# Fitting a minibinder to Legionella UmuD

This site on UmuD (RumA), an SOS mutagenesis protein from Legionella, poses a mixed chemical problem. Its strands place arginines and histidine beside aliphatic side chains, while its loops present prolines, a glutamate and exposed backbone. A 71-residue minibinder must meet all of these with a four-stranded sheet. Every structure and outcome here is computed rather than measured.

Target sequence: MPRGGKREGSGRPKGSNTYGESTHPLRIPASRLEDVKAFLATGVTNYAMPLFSSTVRAGSPTSADDYIEDYIDLNTHFSKQPGSTFLVTASGDSMVNANIQDGDMLVVNKDIKPTHGKIVIASVAGELTVKRLAILPGRIHLVAENPNYLPIVVNDETSLVILGVVTHIIHSAT

Starting binder: MKVEEVLKLVVEALEKQGYKVVDAVINSEDEPPVGQIFIYLEDGSRVNITFAVDEDGDVKEAIWFKDSASQ

Backbone model:
């Protein structure tokens, strides 16, 4: 945008500065100034990654950029609200039929209601586990997605804390 | 009703809905008196049942879920 826009009636128009909007003065520690400038210049630090399409936009492609259909910041993609999301490394094979393998990184949302059939991160008697939540009349089973495991029965004597619902599984291809 | 009859009824219901069942596994123990049934469908999806049994070995509580990720 050209710098020459004008304020209503006269003078420098609202939004005619480098940022295109009104500004406020702020004191910034000198050691953090370049970080702040970078943030303001890009809107967010440039962590967004190009999302490629299976087809090219209009005409024959001349560069990789012709395949880009969007840019995705995975942090905001996974976490719709600040602090709603945490990560857990999966261990063991109790969830292999749900395509969760040892070493996978699980994206967990603590704000989603843990309903029947959800895969959850739960603390059972102080021990974290990844299981499918089964809600029965008057009882809960934490169910492995592996026929070699029995359900964990949660009764009045078992402490249970559901920490969140697994929304994504990140499996390293290596 | 015994767990094997429960499995038979569930397979019949799935087939009426147009699914083809390719395998099923029952895993249960006496202590605790609970178990699971894993039903594998030809489209790669699964139906899992978790259940408890009473003193007579009859299924007294069961609930199911299907893998919502669609295999």
């Amino acid at each position: 945008m050209p710098r020459g826009g004008k304020r209503e009636g006269s003078g420098r128009p609202k939004g005619s500065n480098t940022y295109g909007e009104s500004t406020h003065p702020l004191r910034i520690p000198a050691s953090r100034l370049e970080d702040v400038k970078a943030f303001l210049a890009t809107g967010v630090t440039n962590y967004a990654m190009p999302l490629f399409s299976s087809t090219v936009r209009a005409g024959s492609p001349t560069s990789a950029d012709d395949y880009i259909e969007d840019y995705i910041d995975l942090n905001t993609h996974f976490s719709k609200q600040p602090g709603s999301t945490f990560l857990v490394t999966a261990s063991g094979d109790s969830m292999v039929n749900a395509n969760i393998q040892d070493g996978d990184m699980l994206v967990v949302n603590k704000d989603i209601k843990p309903t029947h059939g959800k895969i959850v991160i739960a603390s059972v008697a102080g021990e974290l586990t990844v299981k499918r939540l089964a809600i029965l009349p008057g009882r809960i089973h934490l169910v492995a997605e592996n026929p070699n495991y029995l359900p964990i029965v949660v009764n009045d004597e078992t402490s249970l804390v559901i920490l969140g619902v697994v929304t994504h599984i990140i499996h390293s291809a290596t | 009703m015994k767990v094997e009859e429960v499995l038979k009824l569930v397979v019949e219901a799935l087939e009426k809905q147009g699914y083809k069942v390719v395998d099923a596994v029952i895993n249960s123990e006496d202590e605790p008196p609970v178990g699971q049934i894993f039903i594998y469908l030809e489209d790669g999806s699964r139906v899992n049942i978790t259940f408890a049994v009473d003193e007579d070995g009859d299924v007294k509580e069961a609930i199911w879920f299907k893998d919502s990720a669609s295999q």

Each trial mutates the incumbent, the best binder so far, and is compared with it. Residues numbered up to 71 here are the binder's, and higher numbers are the target's.

## The proline loop and the target's strands

Problem 1. How does F38W stack up against the incumbent on binding?

Solution. It is predicted to fall far behind. F38, on binder strand 2, rests against target E145, N146 and P147. With tryptophan, the binder cannot be placed reliably. The larger ring may be hard to accommodate in this particular design.

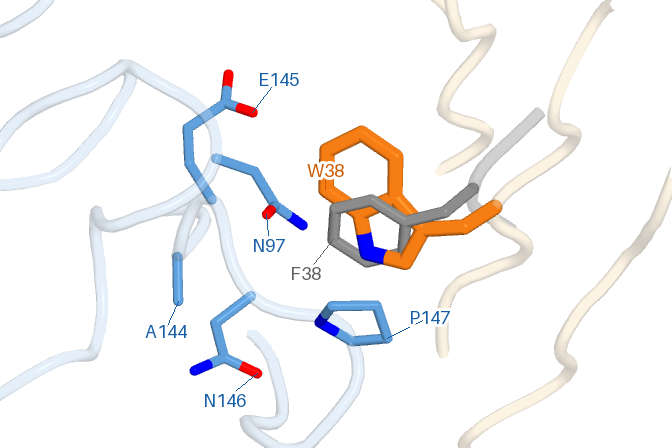
F38W near target E145, N146 and P147, with the old side chain gray, the new one orange and target residues blue. Dashes in these pictures mark polar contacts in a single prediction; the text follows the consensus of the predictions, so the two can differ.

Problem 2. Is I63A harmful or helpful to the complex?

Solution. Very helpful, by prediction, and it is carried forward. On strand 4, I63 touches target H116 and L136, whereas alanine touches only L136. Binder E61 gains contact with target P137, although N27 loses its hydrogen bond to the Y149 backbone. A smaller side chain may let the sheet settle more comfortably.

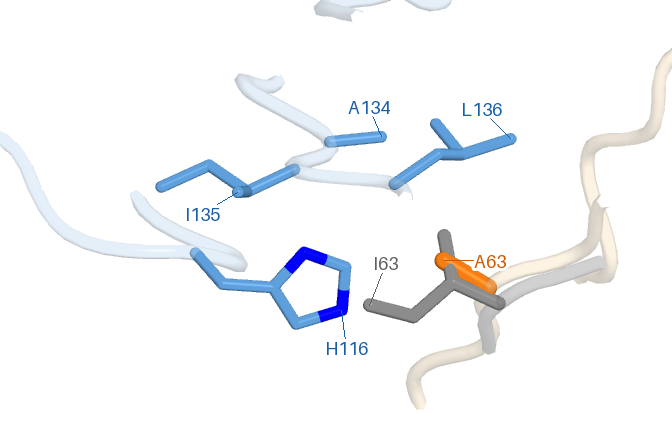
I63A beside target H116, A134, I135 and L136.

Problem 3. Does A52E favor binding or disfavor it?

Solution. It favors predicted binding and joins the incumbent. Alanine on strand 3 merely leans on target R139. Glutamate lies against both R139 and H141, forming a salt bridge with the first and a hydrogen bond with the second. This complementarity probably outweighs the packing that binder V34 loses.

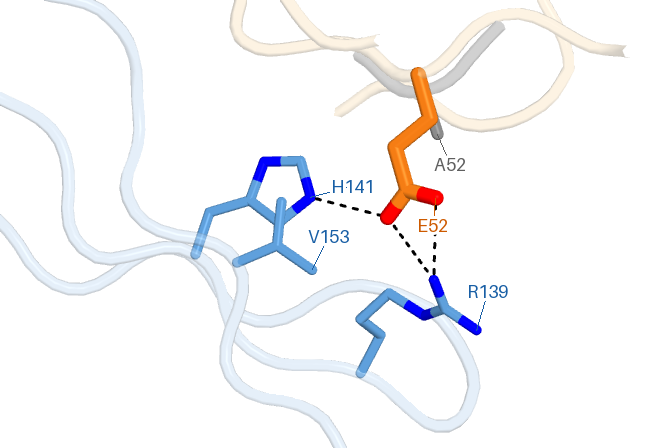
A52E with target R139, H141 and V153.

Problem 4. Would Q36K make the binder better?

Solution. Probably not; it looks far worse in the model. Q36, on strand 2, hydrogen-bonds to the target backbone at A144 and Y149 and touches P151. Lysine keeps these contacts and adds N146 and P147, so the contacts alone do not explain the drop. Confining a charge against this loop may be costly.

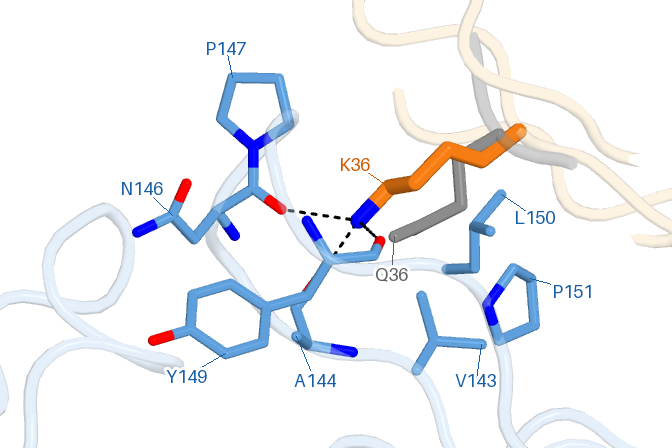
Q36K among target A144, N146, P147, Y149 and P151.

## The binder's outer strands

Problem 5. Is V25A+E61Q a better binder than the incumbent?

Solution. No, they are predicted to be on par, and the incumbent stays. Shortening V25 on strand 1 nearly removes its contact with target P147, while Q61 on strand 4 sits more firmly against L136. The mutations may each matter little, or they may cancel.

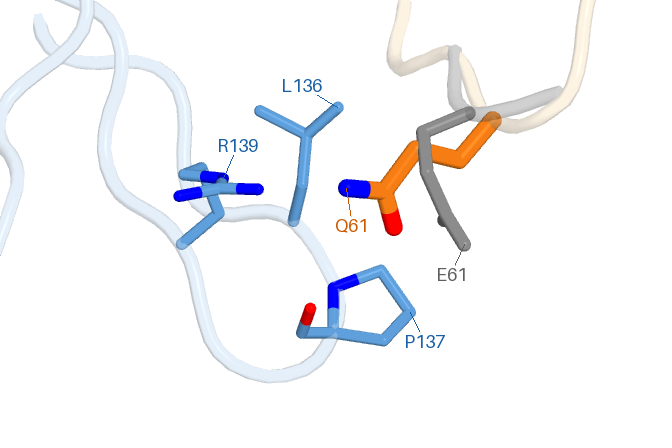
E61Q near target L136, P137 and R139.

Problem 6. With W64D, does the binder become more or less sticky toward the target?

Solution. Less sticky, as modelled. Both residues hydrogen-bond to target H116 through the strand 4 backbone. Elsewhere, binder Q36 loses its bond to A144 and V34 gains contact with P151. The cost may be indirect, since aspartate generally suits strands poorly.

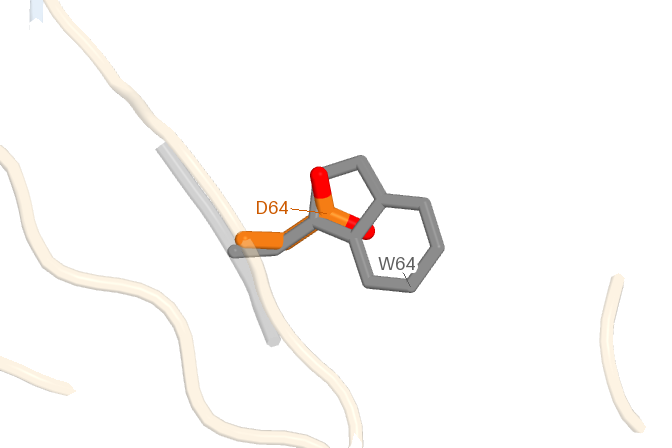
W64D, with no target residue close enough to draw.

## The middle of the sheet

Problem 7. Where does F51D stand against the incumbent?

Solution. Far behind in predicted binding. F51, on strand 3, only grazes target H141, yet the variant has no dependable docked arrangement. The phenylalanine probably supports the binder's own core, where a charge would be disruptive.

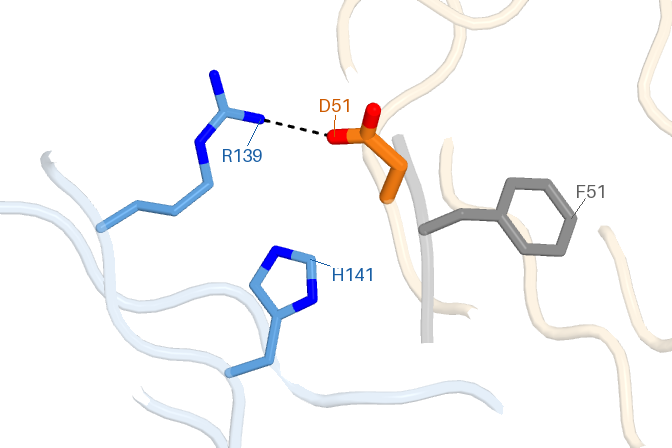
F51D with target R139 and H141.

Problem 8. Does Q36N harm or help the complex?

Solution. Neither; the computed effect is roughly neutral, and glutamine stays. The shorter amide loses the hydrogen bond to target A144 but retains the Y149 bond and P151 contact. Together with Q36K, this suggests that a neutral amide matters more than the number of bonds.

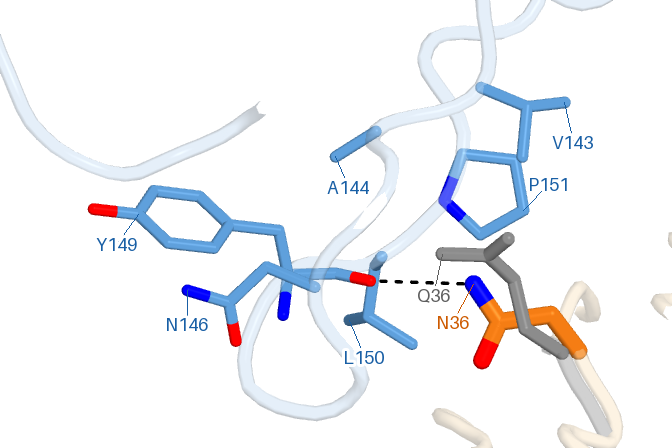
Q36N beside target A144, Y149 and P151.

Problem 9. Does F38W+W64F favor binding or disfavor it?

Solution. Neither, the prediction suggests, so the pair is not kept. W38 touches target E145 and P147 but not N146, and F64 preserves the backbone bond to H116. Binder Q36 and N48 lose hydrogen bonds to A144 and E145, respectively. Tryptophan at 38 is therefore tolerable in some settings, though the difference from trial 1 could reflect W64F or the mutations adopted since.

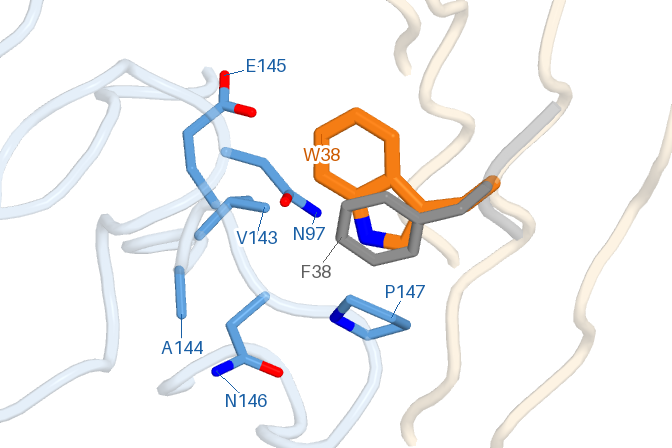
F38W near target N97, E145, N146 and P147.

Problem 10. Would G35N improve the binder?

Solution. Probably not; its predicted binding is far worse. G35, on strand 2, just brushes target L150 and P151, and asparagine leaves the binding mode uncertain. The fold may need glycine's small size or backbone freedom here.

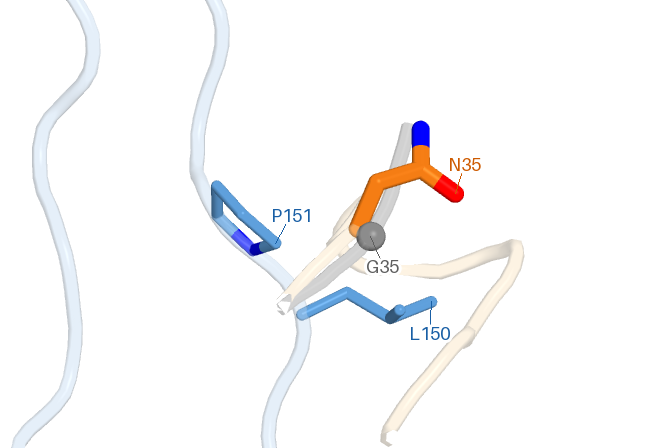
G35N, laid onto the earlier design's pose, near target L150 and P151.

## Around target N97 and R132

Problem 11. Is the Y40L+D67T version a better binder than the incumbent?

Solution. Yes, it is predicted to be better, and both mutations are carried forward. On strand 2, leucine gives up tyrosine's hydrogen bond to target N97 and makes no lasting contact. On strand 4, threonine replaces aspartate's salt bridge to R132 with packing and removes a negative charge near E145. Binder F38 shifts from E145 and N146 toward N97. Relief of repulsion may contribute, but neither mutation is tested alone.

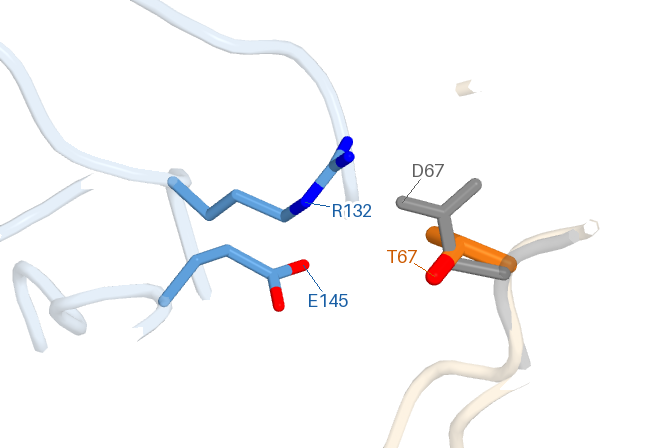
D67T with target R132 and E145.

Problem 12. Does F38I+T67I change how sticky the binder is toward the target?

Solution. Yes, it is expected to be much less sticky. F38 lies against target N97 and P147, and T67 against R132, but neither isoleucine holds a steady contact. Lost packing plausibly explains the decline, though the blame cannot be divided.

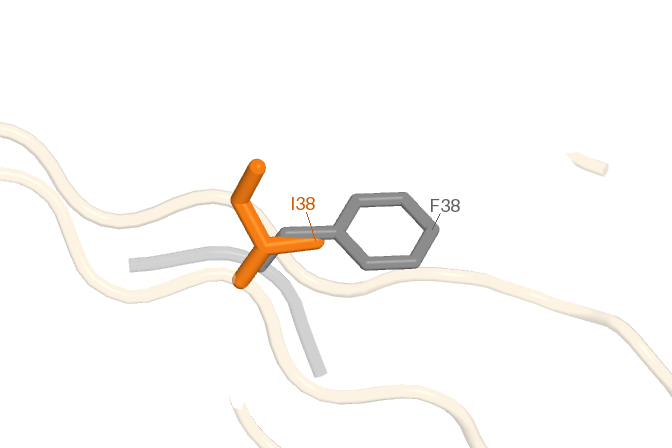
F38I, with the old binder laid onto the new pose and no target residue close enough to draw.

## Across target H116 and the neighboring strands

Problem 13. How does A62G+F65I compare with the incumbent on binding?

Solution. It trails far behind in the prediction. On strand 4, A62 scarcely reaches target L136, while F65 covers R132 and V143. The variant finds no convincing placement. Glycine may loosen the strand, isoleucine may replace the flat ring poorly, or both.

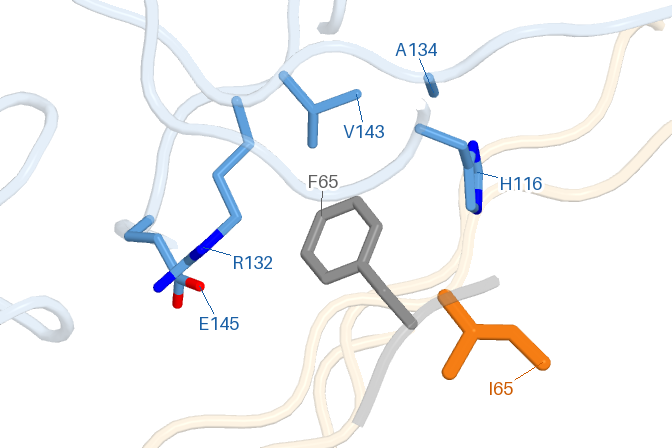
F65I, laid onto the earlier design's pose, near target H116, R132 and V143.

Problem 14. Is A63W harmful or helpful to the complex?

Solution. Very harmful, as computed. Tryptophan keeps alanine's contact with target L136 and adds packing and a hydrogen bond to H116. However, binder R46 loses its salt bridge to E145, even as N48 gains a bond there. Since alanine also beats isoleucine, bulk at 63 probably disturbs the wider fit.

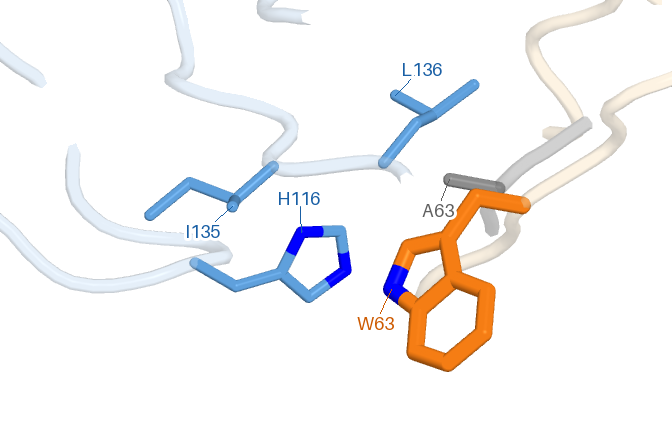
A63W beside target H116, I135 and L136.

Problem 15. Does E52V favor binding or disfavor it?

Solution. It strongly disfavors predicted binding. Valine still touches target R139, but the salt bridge and the contacts with H141 disappear. Glutamate outperforms both alanine and valine, suggesting that this patch rewards its reach and charge.

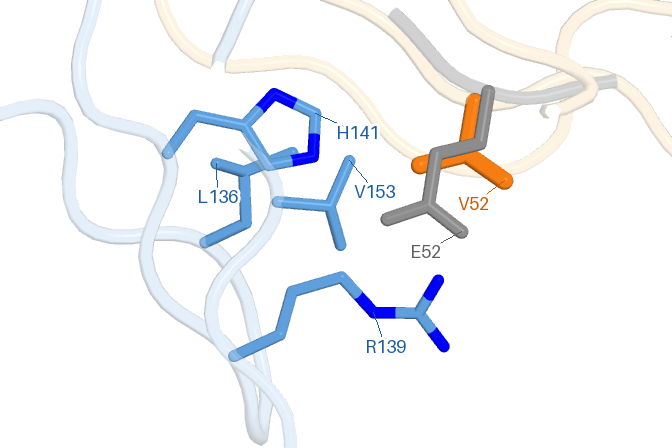
E52V with target L136, R139, H141 and V153.

Problem 16. Would F65S make the binder better?

Solution. Probably not; the modelled complex looks far worse. Serine hydrogen-bonds to target R132, as binder T67 now does, but the ring's packing against R132 and V143 is gone. Small polar contacts seem a poor exchange for that broad surface.

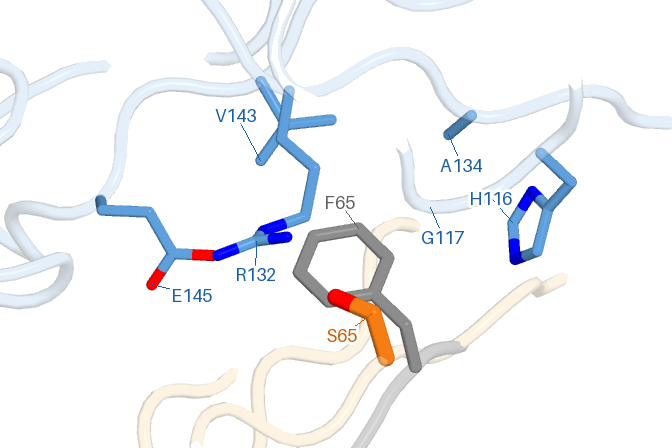
F65S near target H116, R132, A134 and V143.

## The whole interface

The best design overall comes from trial 11 and carries Y40L+A52E+I63A+D67T. It is predicted to bind far better than the start, with a confidently modelled interface.

Final binder: MKVEEVLKLVVEALEKQGYKVVDAVINSEDEPPVGQIFILLEDGSRVNITFEVDEDGDVKEAAWFKTSASQ

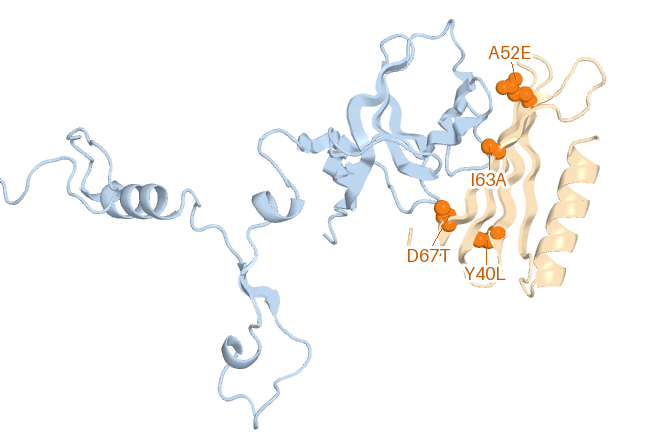
The final complex, with the target pale blue, the binder pale orange and side chains that differ from the start as orange spheres.

Against the target's strands, the predictions favor glutamate at binder position 52 for R139 and H141, a small residue at 63 against L136, and phenylalanine at 65 over R132 and V143. Against its loops, they favor a neutral amide at 36 for backbone hydrogen bonds and phenylalanine at 38 beside P147. Leucine at 40 and threonine at 67 are favored as a pair. Binder N27, R46 and T50 supply further polar contacts, though no trial varies them.

The predictions also favor keeping G35, F51 and an aromatic residue at 64, probably for the binder's own structure. They argue against bulk at 63, lysine at 36, a small nonpolar residue at 52, serine at 65 and aspartate at 51 or 64. An added hydrogen bond does not by itself mean better predicted binding.